Changes to a minibinder against a Streptomyces RAMA domain-containing protein

The target is a RAMA domain-containing protein from Streptomyces.

Target sequence: MATGMRNIQVDDEVFAYLQRHSEPLVDTANDVLRRVLLGAQQPPVDEAGSRPTGALMPILEAGLAAPNDMLRHHQPKLGRTHEATISADGWVELPDGRAFQRPSPALRTQTGNQINGWGQYAHVPSGRPLQELREEAAKTQD

Starting binder sequence: SYIEEKIDTKIDSKGNKTLTLTARNKKTGKTISLSLTMPADDPYLNKAFDILMDIFNELVMIIKKQ

Predicted starting complex, target first:
């Protein structure tokens, strides 16, 4: 049976974050990361259209994008263009019907490469990368 | 943007793949660096690297506010 453990390297600021969010003598770094990132990530899919809110929801709530708006990534050296849409619950939906809660897995699936979907998907109506819209949405909620 | 990001992947001679994610806030000098190494044929490779990317993106938002 595989161990299931992997090594990651973190800098001092990431380490301080893990320490602030750990319970001393109880939590490992892995426990903290699982709690923060993996929490209750398995809502039942058989409930009437219910799934966890997508990562683009703050952008929609701020009025910076709308459901069914197109996202685009162009690979100029390959002459390829990848398109997706924003769902009403903030997901990235691909033309083949697959849906992703977050932009980076969606774009990795389309390109076959590890790629930052926040920086590399352009929101077509505004012409702005998702990361810029995300940053603007975060300012309006402070 | 005043955040510099770098995404690197490499495969070594033993078939292990490493994803390295770095970011630097040019206004404050603060940095984030994450890396993860796994066998390239691990069936969970993409899931683990997607999780690492998610962690990275959240931490980038944090250093922008500081």
């Amino acid at each position: 049976m595989a161990t299931g453990m992997r090594n990651i390297q973190v800098d001092d600021e990431v380490f301080a974050y893990l320490q602030r969010h750990s319970e001393p003598l109880v939590d490992t770094a892995n426990d903290v990361l699982r709690r923060v990132l993996l929490g209750a990530q398995q809502p039942p899919v058989d409930e009437a259209g219910s799934r966890p809110t997508g990562a683009l929801m703050p952008i929609l709530e701020a009025g910076l994008a709308a459901p069914n708006d197109m996202l685009r990534h162009h690979q100029p050296k390959l002459g390829r263009t990848h398109e997706a849409t924003i769902s009403a619950d903030g997901w990235v939906e691909l033309p083949d019907g697959r849906a992703f809660q977050r932009p980076s897995p969606a774009l990795r699936t389309q390109t076959g490469n590890q790629i930052n979907g926040w920086g590399q998907y352009a929101h077509v109506p505004s012409g702005r990368p998702l990361q810029e819209l995300r940053e603007e949405a975060a300012k309006t909620q402070d | 943007s005043y955040i510099e990001e770098k995404i690197d992947t490499k495969i070594d001679s033993k078939g292990n793949k490493t994803l390295t994610l770095t970011a630097r806030n040019k206004k404050t000098g603060k940095t984030i660096s994450l890396s993860l190494t796994m066998p390239a044929d691990d069936p969970y490779l993409n899931k683990a690297f997607d999780i690492l990317m998610d962690i990275f993106n959240e931490l980038v938002m944090i250093i922008k506010k500081q």

Every structure here, and every gain, loss or lack of effect, is computed rather than measured.

The first variant puts threonine in place of Ser33, on the binder's third strand, and isoleucine in place of Met53, on its helix. Predicted binding is stronger. Thr33 keeps the serine's backbone hydrogen bond to target Asp11, adds a main-chain pairing and rests against that residue. Ile53 meets target Asn116 as the methionine did, while binder Asn46 gains a hydrogen bond to target Gln114. Either change could be responsible, and both pass into the current lead.

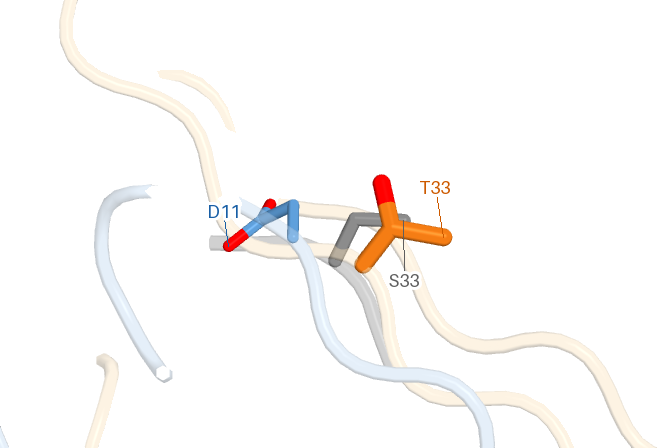
Threonine in place of Ser33 beside target Asp11, with the old side chain gray, the new one orange and the target blue. These views use one predicted model apiece and draw its polar contacts as dashes; the text goes by what most predictions agree on, which may be fewer bonds.

With lysine in place of Leu34, on the third strand, predicted affinity decreases. The leucine lightly contacts target Gln9, Val10 and Val14, whereas the lysine finds no lasting partner. The binder shifts, and its Thr33 loses the main-chain pairing with target Asp11. A charge probably sits poorly beside these valines, so Leu34 stays.

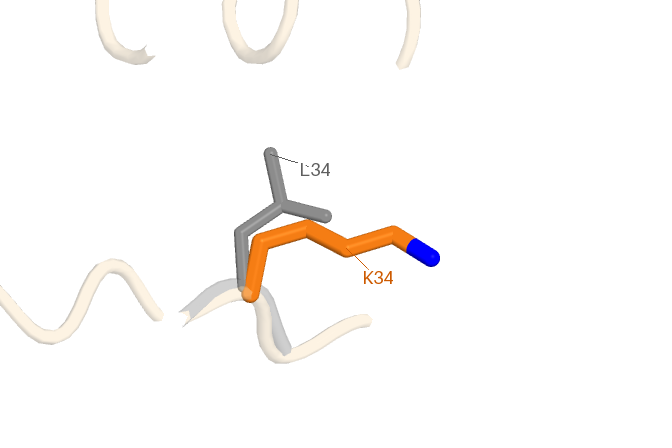
Lysine in place of Leu34, with the old binder superimposed on the new pose.

Next come three helix changes: glutamate in place of Asp54, tyrosine in place of Phe56 and arginine in place of Lys65. The variant ranks better and becomes the current lead. Glu54 retains the salt bridge to target Arg102 and, being a methylene longer, also lies against that arginine and hydrogen-bonds to target Trp118. Tyr56 only grazes target Asn116, like the phenylalanine, and Arg65 just reaches target Ala138. The glutamate offers the clearest structural explanation, but its contribution is not isolated.

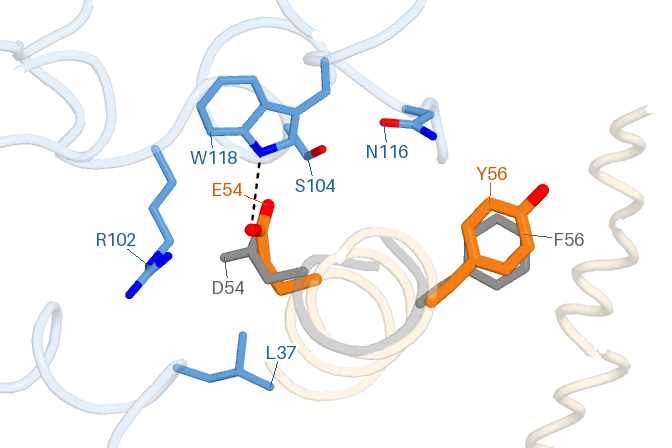
Glutamate in place of Asp54 and tyrosine in place of Phe56, with target Arg102, Asn116 and Trp118.

Valine in place of Ser35, on the third strand, together with lysine in place of Glu58, on the helix, weakens predicted binding. Val35 pairs its backbone with target Gln9, which the serine only brushed. Lys58, however, gives up the salt bridge to target Arg134 and brings a like charge near it, which probably outweighs the strand pairing. Neither change is kept.

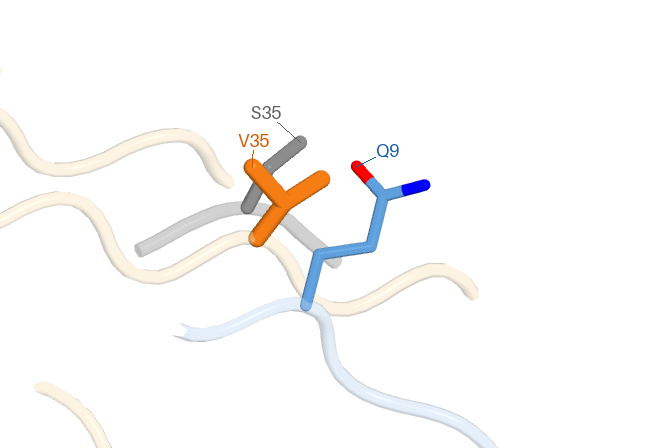
Valine in place of Ser35, beside target Gln9.

A variant with valine in place of Ile7, leucine in place of Ile53 and tyrosine in place of Glu58 ranks worse. On the first strand, the smaller Val7 loses the packing against target Ile115. Leu53 still meets target Asn116, and Tyr58 trades the bridge to target Arg134 for contact with target Val36 and Leu37. That new nonpolar contact apparently does not repay the losses.

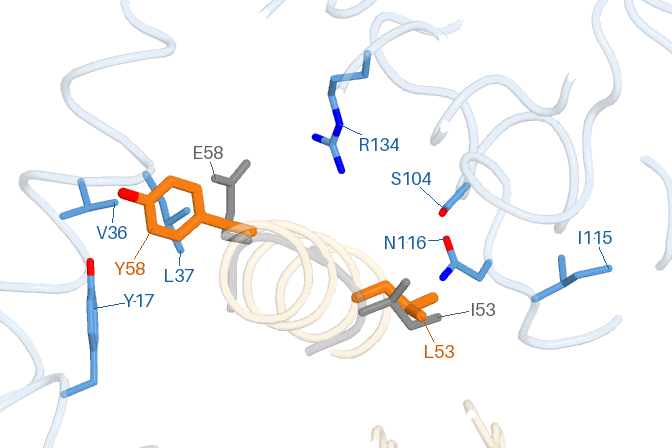
Tyrosine in place of Glu58 and leucine in place of Ile53, with target Val36, Leu37, Asn116 and Arg134.

With valine in place of Ile32, isoleucine in place of Thr33 and aspartate in place of Asn57, predicted affinity decreases sharply. On the third strand, Val32 remains peripheral, but Ile33 loses the backbone hydrogen bond to target Asp11. On the helix, Asp57 keeps the asparagine's contacts with target Asn116 and Trp118, while binder Ile55 comes away from target Leu37. Both the loosened strand and the cost of partly burying a carboxylate are plausible causes.

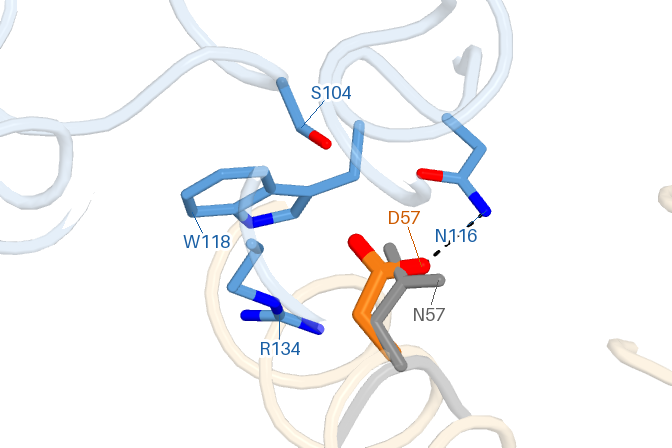
Aspartate in place of Asn57, with target Asn116 and Trp118.

Tryptophan in place of Glu54 and tyrosine in place of Ile63, both on the helix, make predicted binding far weaker. The binder can no longer be placed reliably, so its new contacts are unknown. Ile63 had no persistent target partner, whereas Glu54 engaged target Arg102 and Trp118. Exchanging that acid for a bulky ring is therefore the likelier cause.

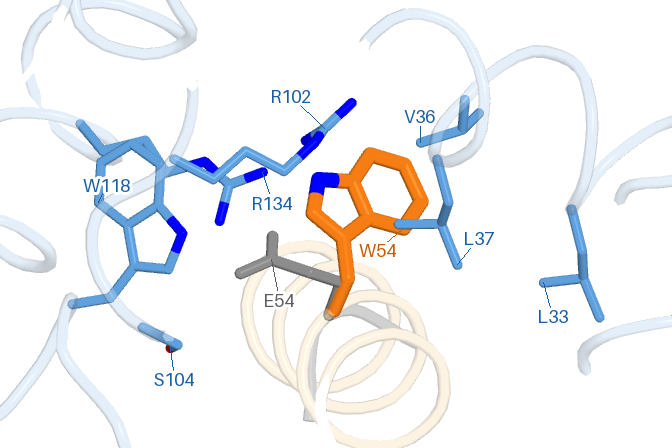
Tryptophan in place of Glu54, superimposed on the earlier pose near target Arg102 and Trp118.

Another helix pair, phenylalanine in place of Asp50 and serine in place of Asn57, ranks far worse. Again there is no trustworthy pose to inspect. In the current lead, Asp50 lies against target Pro105 and forms a salt bridge with target Arg108, while Asn57 spans target Asn116 and Trp118. Phenylalanine cannot supply the charge, and serine may be too short to do the amide's work.

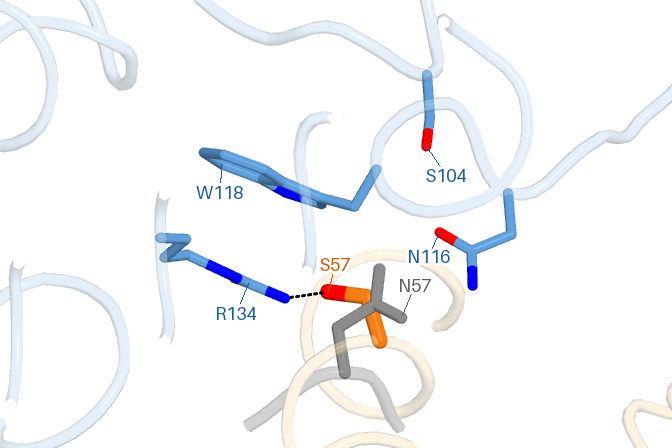
Serine in place of Asn57, with target Asn116 and Trp118.

When the helix takes arginine in place of Lys47, isoleucine in place of Leu52 and methionine in place of Ile53, predicted affinity decreases. Position 47 has no settled contact either way, and Ile52 actually fits more closely against target Ile8. Met53 still touches target Asn116, but binder Asn46 loses its hydrogen bond to target Gln114. That bond arrived alongside Ile53, which suggests, without proving, that isoleucine helps seat the helix.

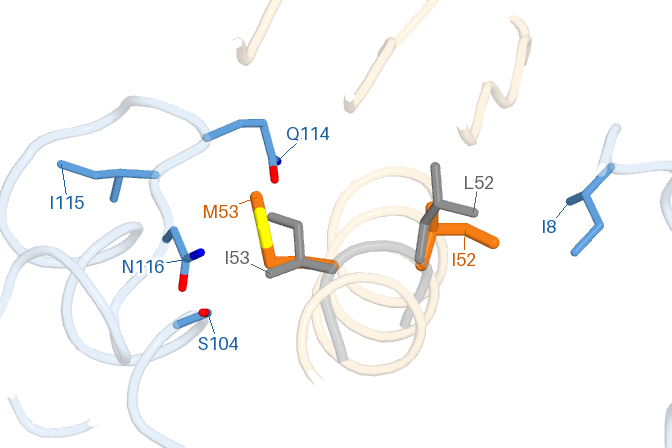
Methionine in place of Ile53 and isoleucine in place of Leu52, with target Ile8, Gln114 and Asn116.

Aspartate in place of Asn46 and aspartate in place of Glu54 leave predicted binding about the same. Early in the helix, Asp46 preserves the hydrogen bond to target Gln114 and adds a salt bridge to target Arg108. The shorter Asp54 still pairs with target Arg102 but loses its packing there and the bond to target Trp118. A gain and a loss may be cancelling, and the current lead stands.

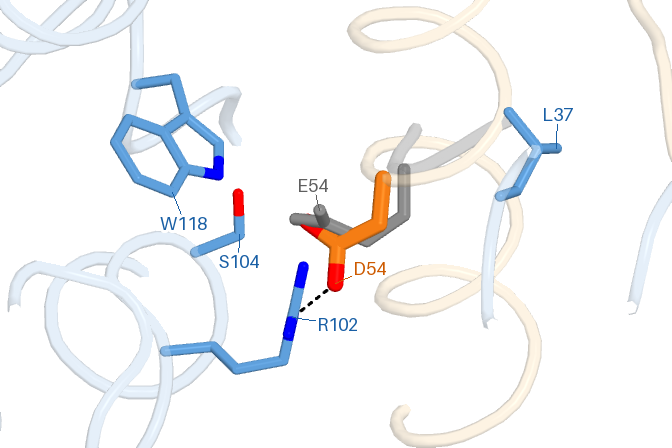
Aspartate in place of Glu54, with target Arg102 and Trp118.

The ranking is essentially unchanged by isoleucine in place of Leu36, on the third strand, and phenylalanine in place of Leu59, on the helix. Ile36 covers target Ile8 just as leucine did. Phe59 keeps the contact with target Val14 and extends to target Tyr17. These nonpolar sites seem to tolerate other shapes without rewarding them, and neither change is carried forward.

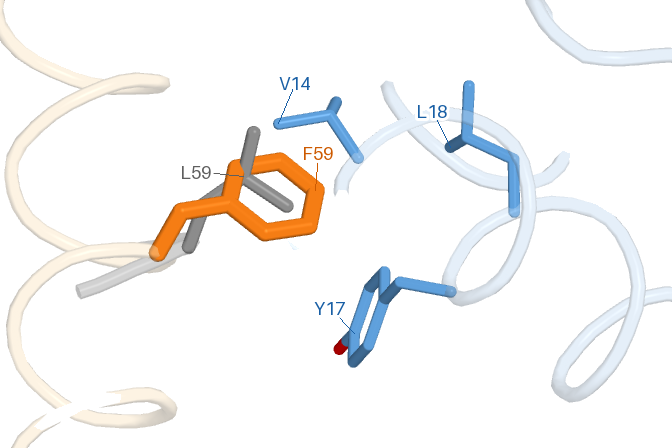
Phenylalanine in place of Leu59, with target Val14, Tyr17 and Leu18.

Proline in place of Asn46, on its own, makes predicted binding much weaker. The ring still lies against target Arg108, but the hydrogen bond to target Gln114 is gone. Asparagine and aspartate both make that bond, so its loss is a reasonable explanation. Proline also restricts the backbone and may disturb the beginning of the helix.

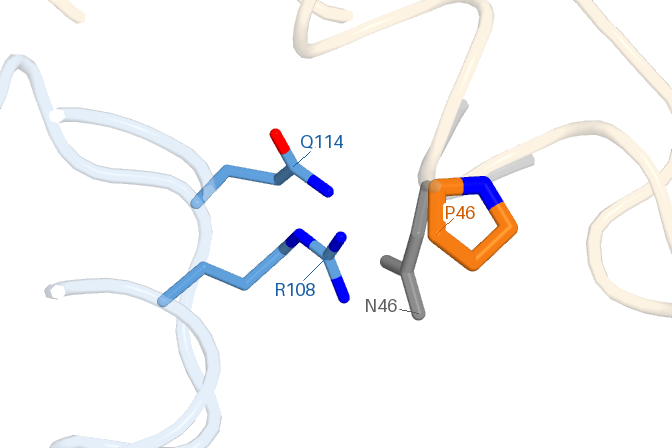
Proline in place of Asn46, with target Arg108 and Gln114.

The next variant has threonine in place of Lys17 and histidine in place of Leu19 on the second strand, plus valine in place of Thr33 on the third. It ranks far worse. Thr17 loses the lysine's hydrogen bond to target Gln114, and His19 presses against that glutamine where leucine only skimmed it. Val33 retains the backbone bond to target Asp11. The altered surroundings of target Gln114 look the likelier cause, though the missing hydroxyl of binder Thr33 could matter too.

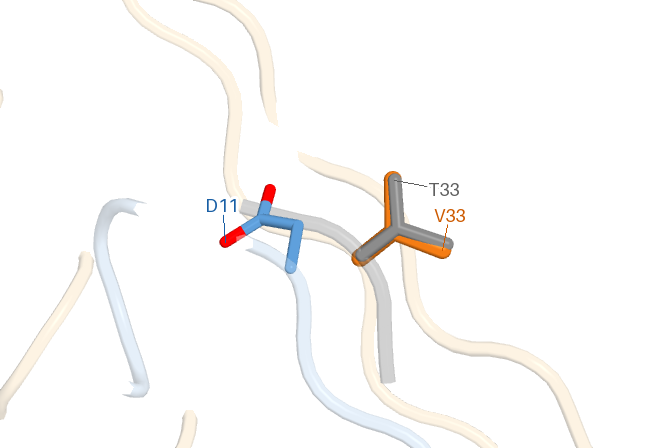
Valine in place of Thr33, beside target Asp11.

With histidine in place of Phe49, leucine in place of Glu54 and leucine in place of Met61, predicted affinity decreases greatly. No dependable pose emerges. The changes affect contacts all along the helix: Phe49 with target Gln114, Glu54 with target Arg102 and Trp118, and Met61 with target Arg134 and Glu135. Their effects cannot be separated, although the pose again becomes uncertain when position 54 lacks an acid.

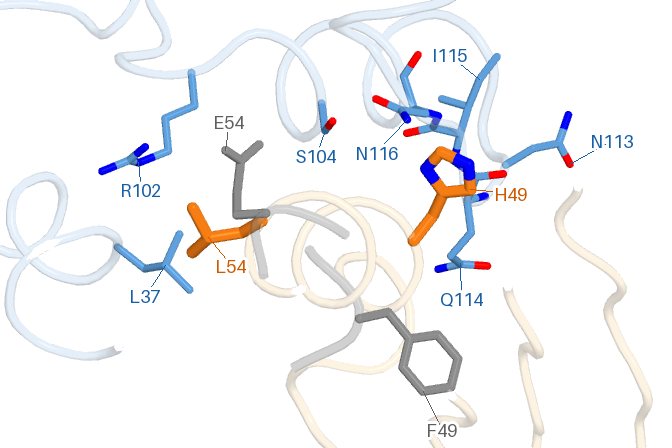
Leucine in place of Glu54 and histidine in place of Phe49, superimposed on the earlier pose near target Arg102 and Gln114.

Valine in place of Ile53 and leucine in place of Ile62 give far weaker predicted binding. Val53, a carbon smaller, now only brushes target Asn116, and neighbouring binder Glu54 loses its bond to target Trp118. Further along the helix, Leu62 gives up the isoleucine's contact with target Tyr17. Both changes are chemically conservative, so precise shape seems to matter at one or both sites.

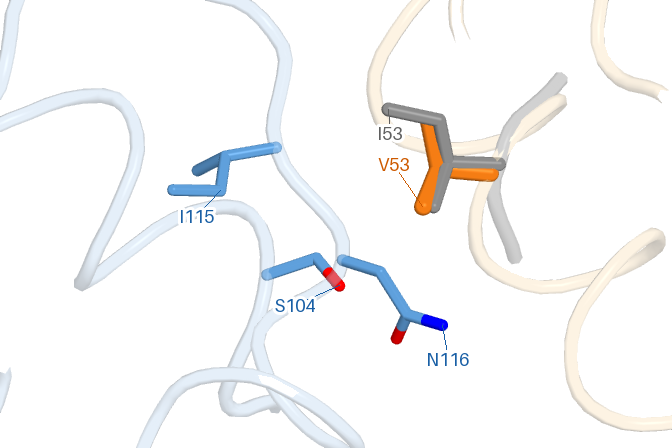
Valine in place of Ile53, with target Ser104, Ile115 and Asn116.

Glutamate in place of Lys30, on the third strand, has no appreciable effect on predicted affinity. The lysine has only a glancing contact with target Glu13, and the glutamate has no stable partner. The pose moves and binder Ile62 leaves target Tyr17, so neither contact appears essential. The current lead keeps Lys30.

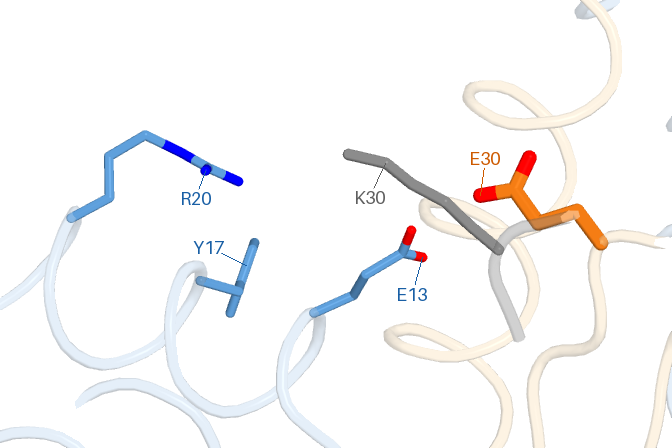
Glutamate in place of Lys30, with target Glu13, Tyr17 and Arg20.

Combining isoleucine in place of Leu36, tryptophan in place of Glu58 and tyrosine in place of Lys64 yields a variant that ranks worse. Ile36 again preserves the contact with target Ile8. Trp58 spreads over target Tyr17, Val36 and Leu37 instead of pairing with target Arg134, and Tyr64 loses the salt bridge to target Glu135. Although binder Glu54 picks up target Arg134, the aromatic rings seem poor substitutes for the original charge pairs.

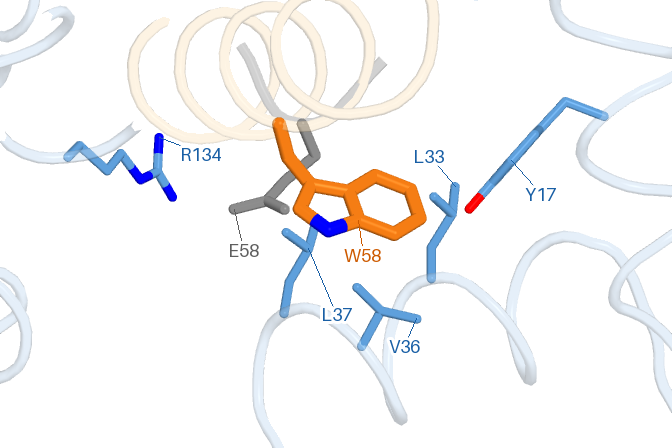
Tryptophan in place of Glu58, with target Tyr17, Val36, Leu37 and Arg134.

With arginine in place of Lys17, arginine in place of Lys30 and valine in place of Ile32, all on the strands, predicted binding is weaker. Arg30 gains a salt bridge to target Glu13, but Arg17 loses the hydrogen bond to target Gln114. The backbone bond to target Asp11 passes from binder Thr33 to Val32, and binder Leu34 slips off target Val14. The added bridge apparently cannot offset these disturbances.

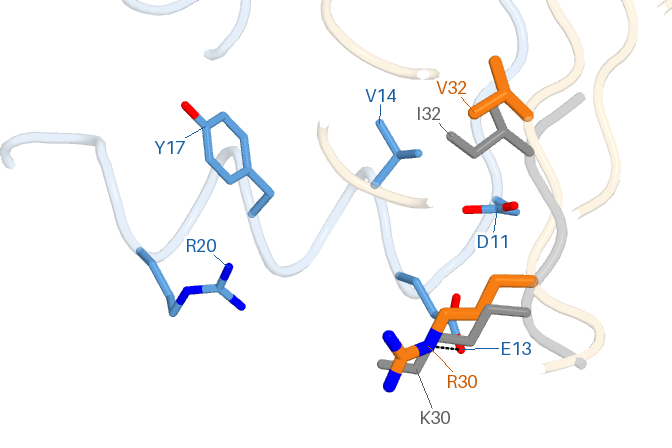
Arginine in place of Lys30 and valine in place of Ile32, with target Asp11, Glu13 and Val14.

Methionine in place of Ile7, on the first strand, increases predicted affinity, and the change is kept. Isoleucine rests on target Ile115, while the longer, more flexible methionine covers target Gln114 as well. As the only change, it earns the credit. Greater reach is the probable reason, consistent with the loss of packing seen with valine here.

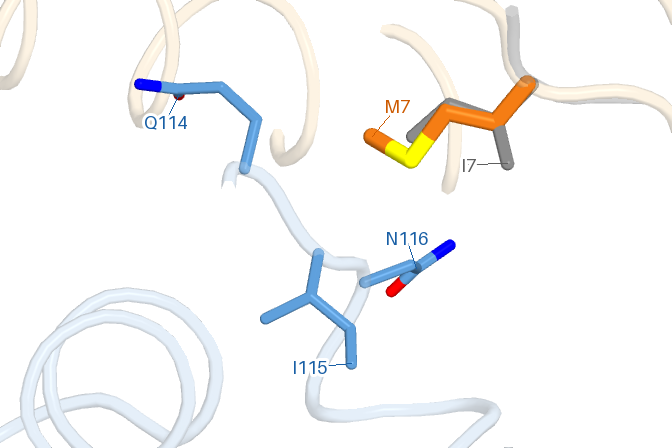
Methionine in place of Ile7, with target Gln114, Ile115 and Asn116.

This variant is the best overall. It carries Met7, Thr33, Ile53, Glu54, Tyr56 and Arg65, ranks far better than the starting design and has a confidently predicted interface.

Final binder sequence: SYIEEKMDTKIDSKGNKTLTLTARNKKTGKTITLSLTMPADDPYLNKAFDILIEIYNELVMIIKRQ

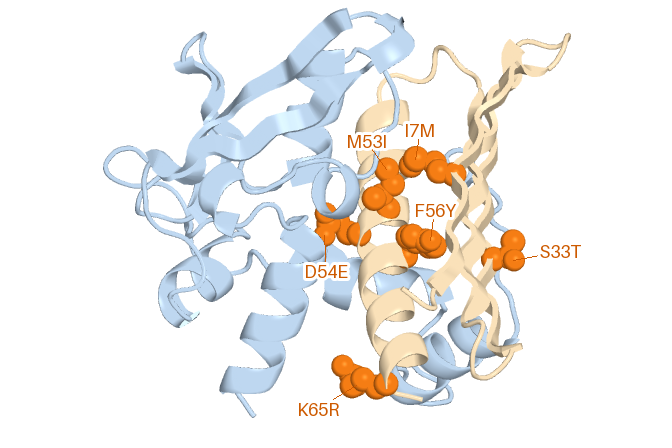
The final complex, with the target pale blue, the binder pale orange and side chains that differ from the start as orange spheres.

The predictions favor a binder that holds this target with both its strands and its helix. On the third strand, Thr33 and Ser35 make backbone hydrogen bonds to target Asp11 and Gln9. Nonpolar side chains at binder positions 34, 36, 55 and 59 cover target Ile8, Val14 and Leu37, with some freedom of shape at 36 and 59.

Around the target loop from Gln114 to Asn116, the firmest evidence, from single changes, favors a long nonpolar side chain at binder position 7 and a hydrogen-bonding one at 46. Combined changes suggest also keeping the binder's Lys17, Phe49, Ile53 and neutral Asn57. They likewise favor acids at binder positions 50, 54 and 58, facing target Arg108, Arg102 and Arg134 respectively, and lysine at 64 facing target Glu135.

In the binder, the predictions disfavor lysine at 34 and proline at 46 and, less directly, smaller side chains at 7 or 53 and nonpolar, aromatic or basic replacements for those helix acids. An added contact seldom improves predicted binding when an established salt bridge or hydrogen bond is lost along with it.